Designing a minibinder against Competence protein F

The surface covered by this binder lay on the phosphoribosyltransferase domain of Competence protein F from Christensenella. It included a helix near the start of the target chain, lined with aromatic and leucine side chains, and a neighboring patch of loops and helices that mixed nonpolar and charged groups. The binder, 69 residues long, met it with two helices, two strands and several loops.

Target sequence: MGKWNKFLQELLLGGKKCVYCGREIPYEDLFCEECAGKEEALRNKDGFAGGILYAYRYEDIVRTLIHQFKYNDMPRYSMFIAQRMAEFLADYEVNADGVTYVPIHKNRLKMRGYDQTELIANHLSTLLGVPCGDFLLRVRDTRPQYKLGACERQKNIRGAFSLREDANVEGRNLLLIDDIYTTGATVGECVRILADAGANVTAYTYSREFLKPEKKK

Starting binder sequence: MKVEEFLKYVKENFGKEALKEVVKEIEERGLENGTFKIDYLKDGKDMYRLTAFDSNDEVAFELDLPLKR

Predicted complex (target, then binder):
């Protein structure tokens, strides 16, 4: 009883904390003003290239946000991520009549109750004013192995996805959503499947991981 | 999940007004030691179903809430 009342008091009176530094902030924000500046510094300056776009580098504060989103069960962060993606995309002329996403495996969906990438795609669909389609199925529960190189990851992902039997993508201009672009193996396989079915696909991720530059001396 | 984890999840994802409503329902029904779950309701509506279970594992209450903007 005293423990319960103390817990409730602290929970009800407490504010929102900045995801990166822990400073108290308004509920609607995820980062304080100072940390938001650090986020902005990670914004993609390379532009659109090769049918792939990303909004932010996967570093520091962006890595922290995605970790909280994916591993600490924070689905509301999908709204923040989608908002940033919509704001970033406004600088580009993307011809999309629909949004779709890289799906998780059904076993992970069963464990978690939702698909994080689906949540981002749904919010982005609303912000862009185009429908979100569920066109892909992840048929193998393949996960990145920390010890796998890029070539091994490519081989591991082959055959992991299929087009859903009732998918109608021919002639569609689709924006394919994912949270992190790394080697491009997963996104590339999904693009291939959709393109083979007749879609024009632009891959768009919230973040992209780059290898750290080696220091020259 | 148990009540403390559930209420933290509610605050973080659905906001303080939703938290107050959920706390009220829990206290009125004596569910401080209850079991809870949260399910995403598909079809692009961004709705979640919060379910509380009594000691007999029967549904005590449900709330359908959107993620807090």
């Amino acid at each position: 009883m005293g423990k319960w009342n103390k817990f409730l008091q602290e929970l009800l009176l407490g504010g929102k904390k900045c995801v990166y530094c822990g400073r108290e902030i308004p509920y609607e924000d995820l980062f304080c003003e100072e940390c938001a500046g650090k986020e902005e510094a990670l914004r993609n300056k390379d532009g659109f290239a090769g049918g792939i776009l990303y909004a932010y580098r996967y570093e520091d504060i962006v890595r922290t946000l995605i970790h909280q989103f994916k591993y600490n069960d924070m689905p509301r962060y999908s709204m923040f991520i989608a908002q940033r993606m919509a704001e970033f995309l406004a600088d580009y002329e993307v011809n999309a009549d629909g949004v779709t996403y890289v799906p998780i495996h059904k076993n992970r969906l069963k464990m978690r109750g939702y698909d994080q990438t689906e949540l981002i795609a749904n919010h982005l669909s609303t912000l862009l004013g185009v429908p979100c389609g569920d066109f892909l199925l992840r048929v193998r529960d393949t996960r990145p192995q920390y010890k796998l190189g890029a070539c091994e990851r490519q081989k591991n992902i082959r055959g992991a996805f299929s087009l859903r039997e009732d998918a109608n993508v021919e002639g569609r201009n689709l924006l394919l959503i994912d949270d992190i672009y790394t080697t491009g193996a997963t996104v590339g396989e999904c693009v291939r499947i959709l393109a083979d079915a007749g879609a024009n696909v632009t891959a768009y991720t919230y973040s992209r991981e780059f290898l750290k530059p080696e220091k020259k001396k | 999940m148990k009540v403390e984890e559930f209420l933290k999840y509610v605050k973080e994802n659905f906001g303080k007004e939703a938290l107050k409503e959920v706390v009220k329902e829990i206290e009125e029904r004596g569910l401080e030691n209850g079991t809870f779950k949260i399910d995403y309701l598909k079809d692009g509506k961004d709705m979640y179903r919060l379910t509380a279970f009594d000691s007999n594992d029967e549904v005590a209450f449900e709330l359908d809430l959107p993620l807090k903007r």

All structures and binding effects described here came from computer models, and none is an experimental finding. Each candidate carried several swaps in the binder and was compared with the working design, the best one up to that point.

1. N13L/L19F was strongly disfavored by the calculation, which could no longer place the binder reliably. Binder Asn13, in the first helix, had hydrogen-bonded to the backbone of target Arg76, something a leucine side chain cannot do. Leu19, in the second helix, had rested against target Leu11 and Leu12, where a ring may have been too bulky.

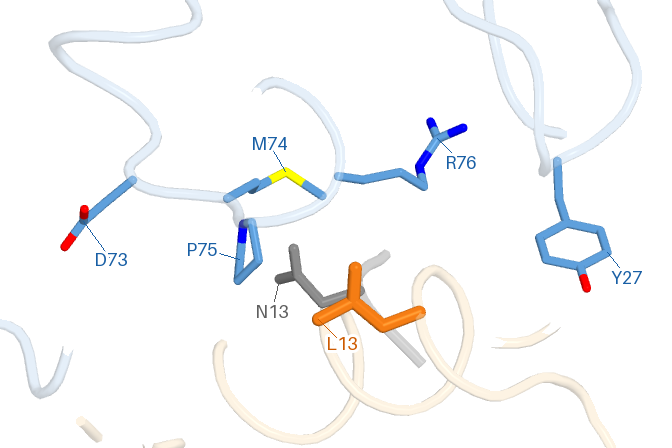
N13L, with the old side chain in gray, the new one in orange, and target residues including Pro75 and Arg76 in blue. Throughout, dashed lines are the polar contacts of just the one model drawn; a bond that most other predictions lack is treated as absent in the text.

2. With E4D/F14V, computed binding fell sharply, and no dependable pose emerged. Both swaps shrank side chains in the first helix, where Glu4 had lain against target Phe7 and Phe14 had only grazed target Tyr27. Such modest contacts did not explain so large a loss.

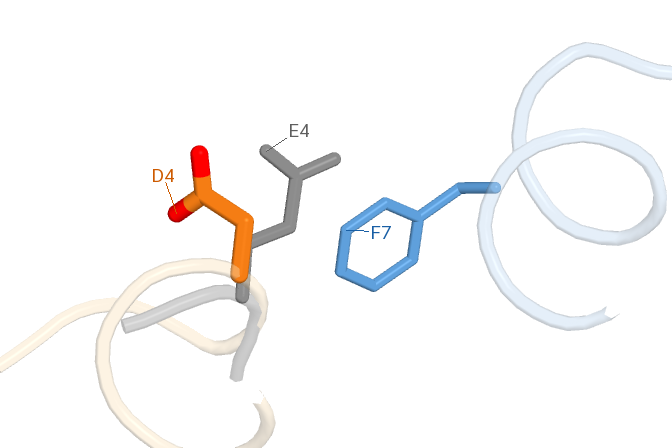
E4D beside target Phe7.

3. E12V/Y48F was predicted to be harmless, though no better, and was not kept. At binder position 12, valine gave up glutamate's salt bridge to target Lys16 and hydrogen bond to Tyr77. On the second strand, Phe48 kept the contact with target Pro75 and added Tyr114 and Leu119. A loss and a gain may have canceled.

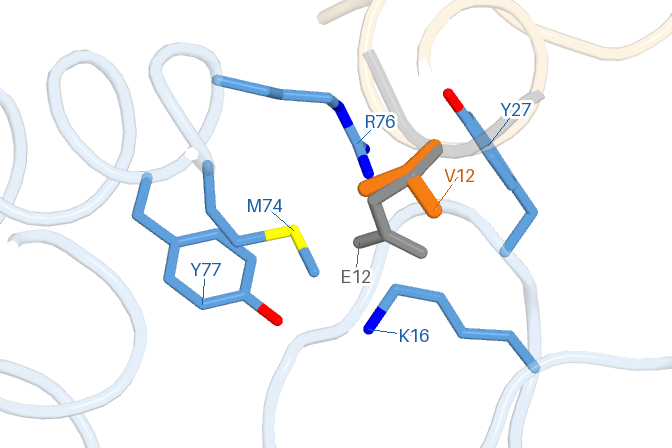
E12V with target Lys16, Tyr27, Met74 and Tyr77.

4. For Y40N/L67R, the predicted effect was strongly negative, leaving the binding geometry uncertain. Tyr40, on the binder's first strand, had covered target Tyr114 and Leu119 and hydrogen-bonded to Asn122. Leu67, in the tail, had nestled against target Pro75, Arg76 and Met79. Both swaps traded hydrophobic surface for polar groups, and either could have been costly.

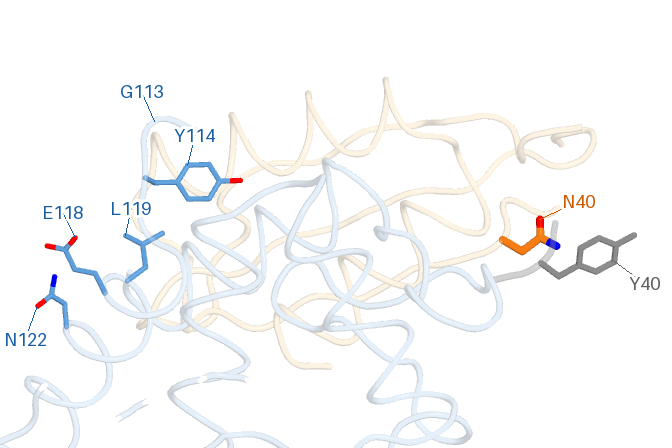
Y40N with target Tyr114, Leu119 and Asn122.

5. Y9R/Y48F was predicted to improve binding and became the working design. In the first helix, Tyr9 had leaned on target Asp73 and Pro75. Arginine instead formed a salt bridge with Asp73 and a hydrogen bond to the backbone of Asn72, a natural fit for a long, positive side chain. Phe48 again reached target Tyr114 and Leu119, and binder Arg69 gained a backbone hydrogen bond to target Arg76. Either swap could have contributed.

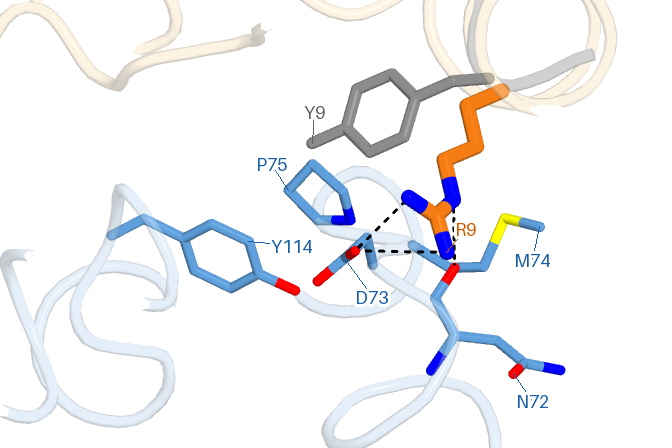
Y9R with target Asn72, Asp73 and Pro75.

6. E12Q/E32F left computed binding about level, so the working design stood. Uncharged Gln12 lost the salt bridge to target Lys16, and binder Arg9 lost its own to target Asp73. In a binder loop, Phe32 touched target Met1 as well as Trp4, perhaps compensating with extra nonpolar contact.

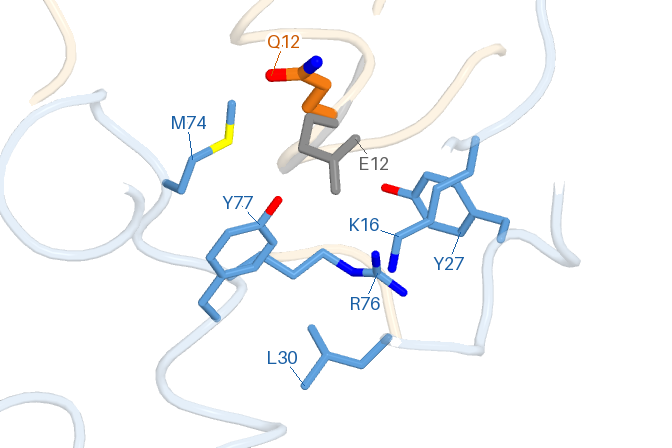
Target Lys16, Tyr27 and Met74 around E12Q.

7. R9Y/K20L/K68P was predicted to impair binding. Restoring Tyr9 removed the links to target Asp73's charge and Asn72's backbone. In the tail, Pro68 lost the backbone hydrogen bond to target Arg76, possibly because proline constrains the chain and has no amide hydrogen. Leu20, in the second helix, settled against target Leu12, which lysine had scarcely reached, but the combination was dropped.

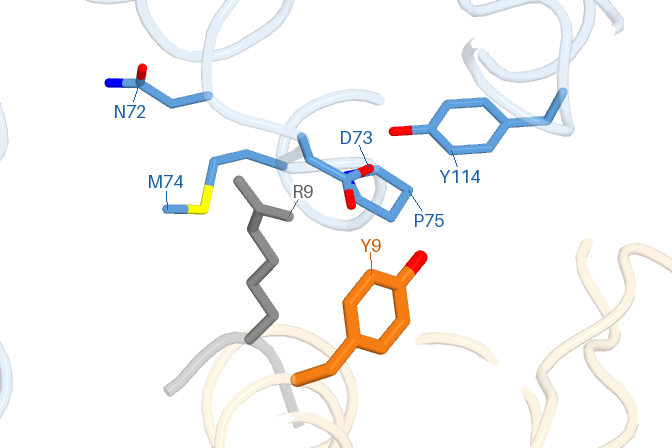
R9Y near target Asn72, Asp73 and Pro75.

8. The calculation heavily disfavored V3F/L67Q and found no convincing arrangement for the complex. Binder Val3, early in the first helix, had sat against target Trp4, where phenylalanine might not have fit. Glutamine at 67 offered a polar amide to the site that leucine had filled beside target Pro75 and Met79.

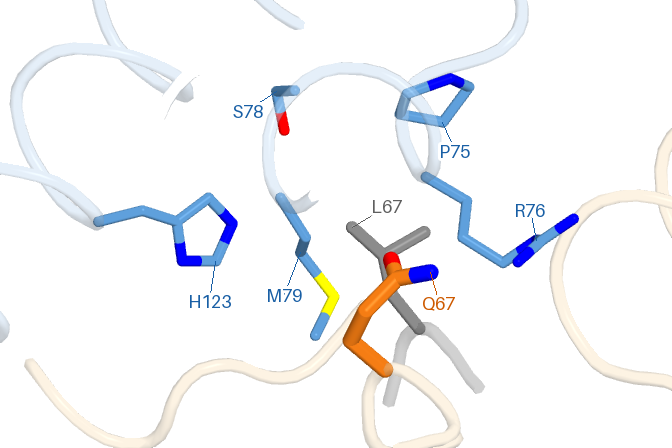
L67Q with target Pro75, Arg76 and Met79.

9. N13D/E32Q was predicted to be very harmful. Binder Asp13 still hydrogen-bonded to target Arg76 but left Met74, while Gln32 stayed against target Trp4. Elsewhere, Phe48 lost target Tyr114, and Arg69 lost its backbone bond to target Arg76. A new negative charge near target Asp73 may have been unfavorable, although the contacts alone did not account for the size of the drop.

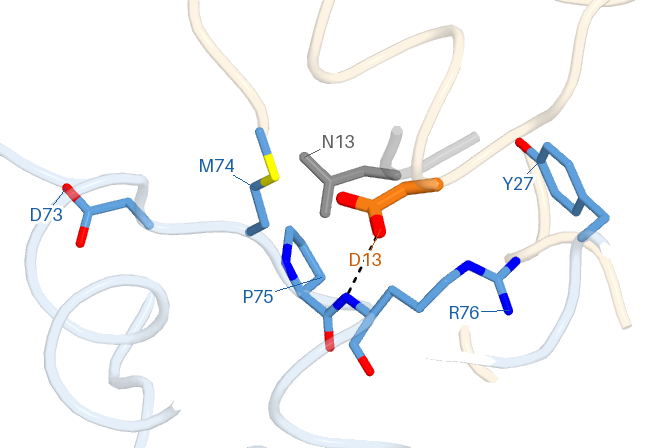
N13D among target Asp73, Met74, Pro75 and Arg76.

10. For D39I/K68R, the predicted effect was neutral, and neither swap was retained. Position 39, on the first strand, only brushed target Gly113 with either side chain. Arg68, like lysine, lay against target Tyr27 and bonded to Arg76 through its backbone, so the interface was essentially unchanged.

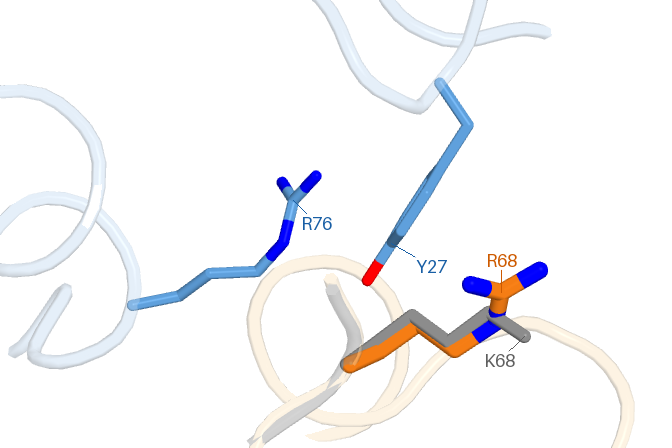
K68R next to target Tyr27 and Arg76.

11. Computed binding went down steeply with I26F/L67Y. Binder Tyr67 kept leucine's partners, reached target His123, and hydrogen-bonded to Ser78 and the backbone of Pro75. In the second helix, Phe26 still met target Trp4, but neighboring Glu27 lost its hold on that tryptophan. The larger rings may have displaced their surroundings, and the added contacts brought no net benefit.

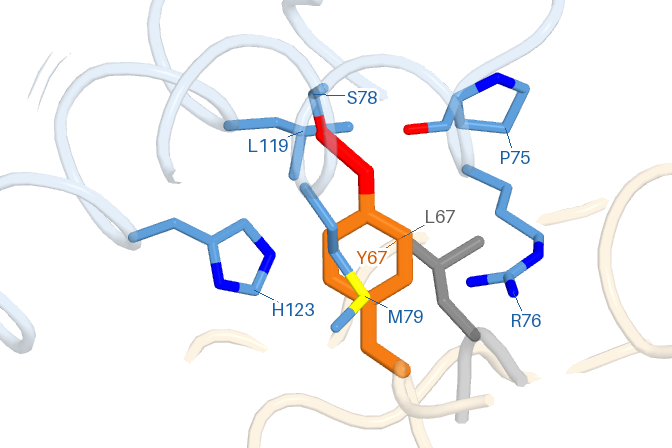
L67Y with target Pro75, Ser78, Met79 and His123.

12. E4Y/K11L/E12R, all in the first helix, was disfavored by the calculation. Tyr4 added contact with target Trp4, but Leu11 could not make lysine's hydrogen bonds to the backbone of target Leu11 and Gly14. Arg12 lost the salt bridge to target Lys16 and reversed the charge in that basic neighborhood, another plausible cost.

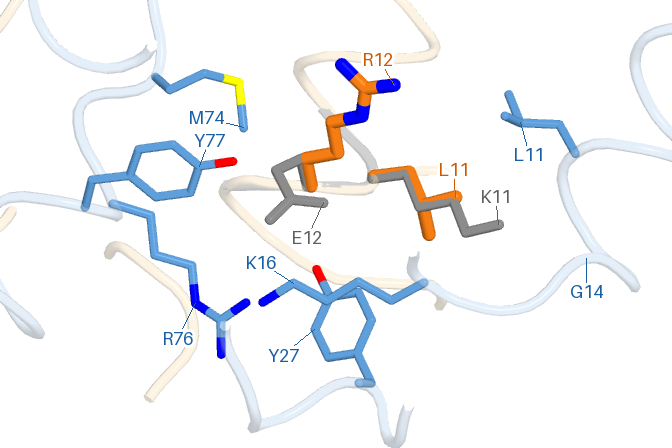
E12R and K11L with target Leu11, Gly14, Lys16 and Tyr27.

13. E32M/D39S was predicted to be helpful, and both swaps entered the working design. Met32 lay against target Trp4, as glutamate had, and Ser39 remained at the fringe of target Gly113. The unchanged partners left the gain unexplained, though a flexible, nonpolar methionine might suit a tryptophan ring better than a carboxylate does.

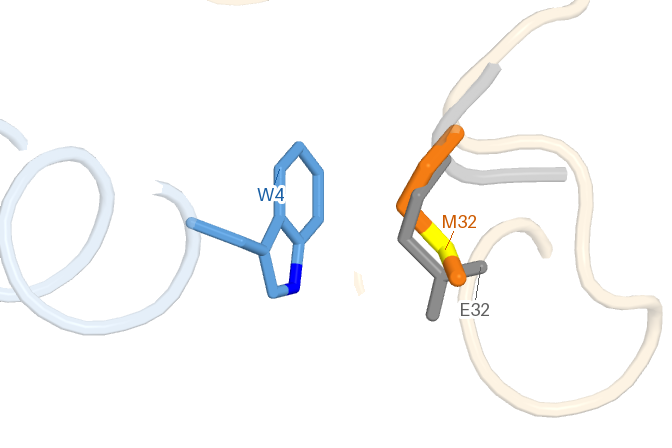
E32M beside target Trp4.

14. The predicted effect of K8L/E12F was negative. In the first helix, position 8 shifted from target Phe7 to Leu11. Binder Phe12 made broad contact with target Lys16, Met74, Arg76 and Tyr77, but gave up glutamate's salt bridges to Lys16 and Arg76. Binder Lys16 also lost its hydrogen bond to target Gly14. The new nonpolar contacts apparently did not repay these losses.

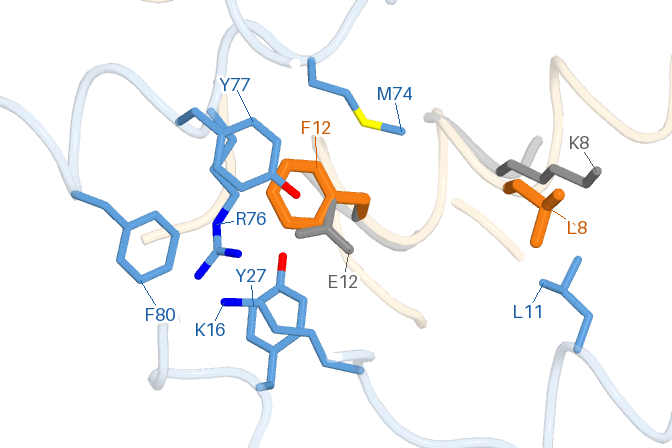
E12F and K8L with target Leu11, Lys16, Met74 and Arg76.

15. Computed binding went up with K20L/V23I/K68A, which became the working design. Along the second helix, Leu20 replaced lysine against target Leu12, and Ile23 extended valine's contact with target Leu8 to include Leu12, plausibly making a better hydrophobic match. Ala68 kept both the target Tyr27 contact and the backbone bond to Arg76, suggesting that a long side chain was unnecessary there. Binder Lys16 lost its bond to target Gly14, which evidently was not essential.

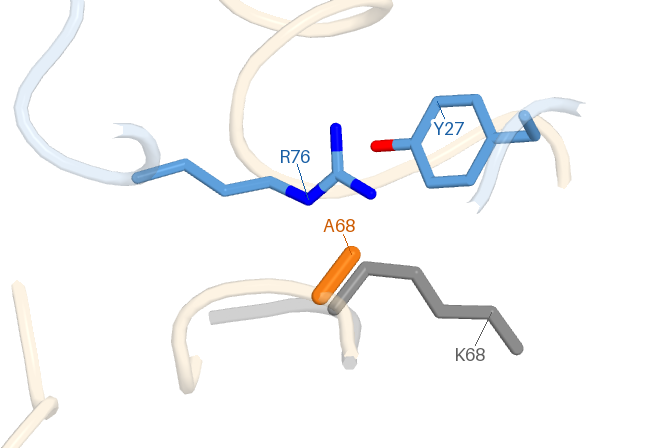
K68A with target Tyr27 and Arg76.

16. V3L/F48E was predicted to impair binding severely, and the model could not settle on a pose. Leucine enlarged the binder side chain facing target Trp4. Glutamate put a charge where Phe48 had met target Pro75, Tyr114 and Leu119, a likely mismatch for that largely nonpolar patch.

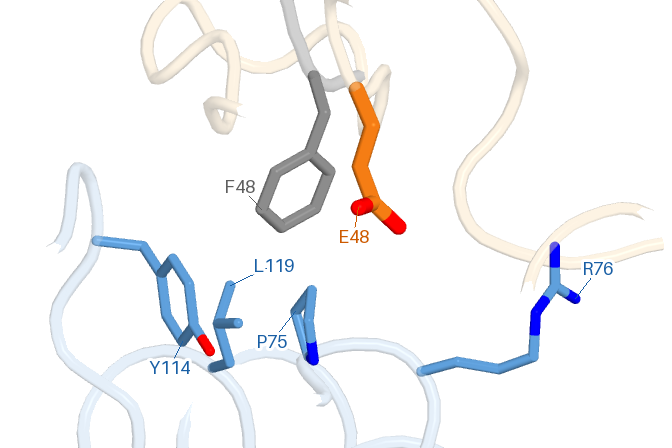
F48E with target Pro75, Tyr114 and Leu119.

17. L7M/L67F had a large negative predicted effect. In the first helix, Met7 kept target Phe7 but traded Trp4 for Leu11, and binder Glu12 lost its bonds to target Lys16 and Tyr77. Phe67 touched the same target residues as leucine. Every candidate that replaced Leu67 had fared badly, hinting that its shape mattered, although each also carried another swap.

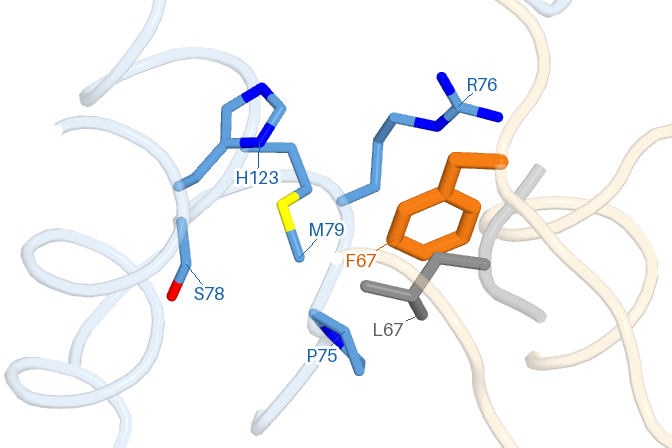
L67F against target Pro75, Arg76 and Met79.

18. R9Y/A68L was strongly disfavored by the calculation. Tyr9 again forfeited the salt bridge to target Asp73 and the hydrogen bond to Asn72. Leu68 kept its backbone bond to target Arg76 and added packing there, but binder Glu12 lost its backbone bonds to target Tyr27 and Arg76. Both reversions to Tyr9 had accompanied predicted losses, which supported arginine's value without isolating it.

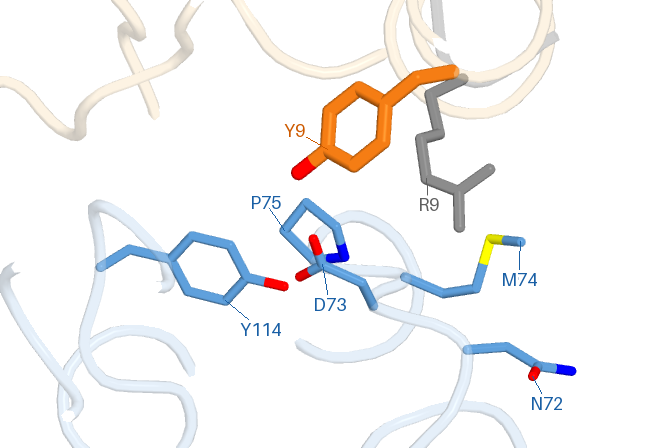
Target Asn72, Asp73 and Pro75 around R9Y.

The best design overall was candidate 15, which carried Y9R/K20L/V23I/E32M/D39S/Y48F/K68A relative to the start. Its predicted binding was far better than that of the starting binder, and its interface was modeled with confidence.

Final binder sequence: MKVEEFLKRVKENFGKEALLEVIKEIEERGLMNGTFKISYLKDGKDMFRLTAFDSNDEVAFELDLPLAR

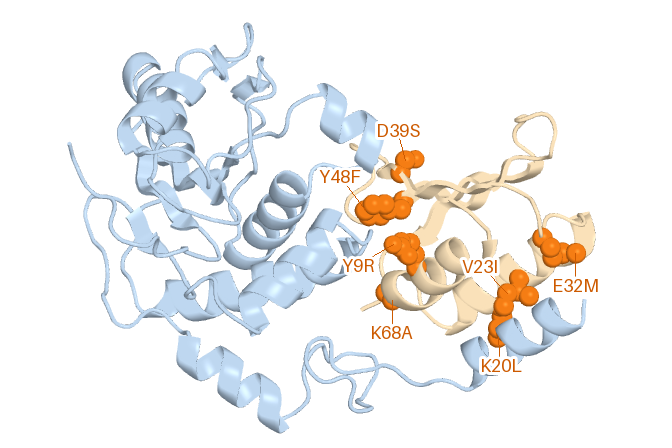
The final complex, with the target in pale blue, the binder in pale orange, and side chains that differ from the start as orange spheres.

So what did this target want? Because swaps came in groups, the preferences at single positions remain inferences. Against the helix bearing target Trp4, Phe7, Leu8, Leu11 and Leu12, the predictions favored aliphatic binder side chains: Val3, Leu7, Leu19, Leu20, Ile23, Ile26 and Met32. Around target Pro75, Met79, Tyr114 and Leu119, they favored rings at Tyr40 and Phe48, with leucine at 67.

Between these patches, the predictions favored matched polar groups: binder Arg9 for target Asp73, Lys11 and Asn13 for the target backbone, and Glu12 for target Lys16 and Arg76, although candidates with valine or glutamine at 12 held level. Alanine sufficed at binder position 68, which bonded to the target through its backbone.

The predictions argued against extra bulk at binder positions 3, 19 and 26, any tested replacement for Leu67, a small polar residue at 40, negative charge at 13 or 48, arginine or phenylalanine at 12, and proline or leucine at 68. They also argued against trading established hydrogen bonds and salt bridges merely for more contact.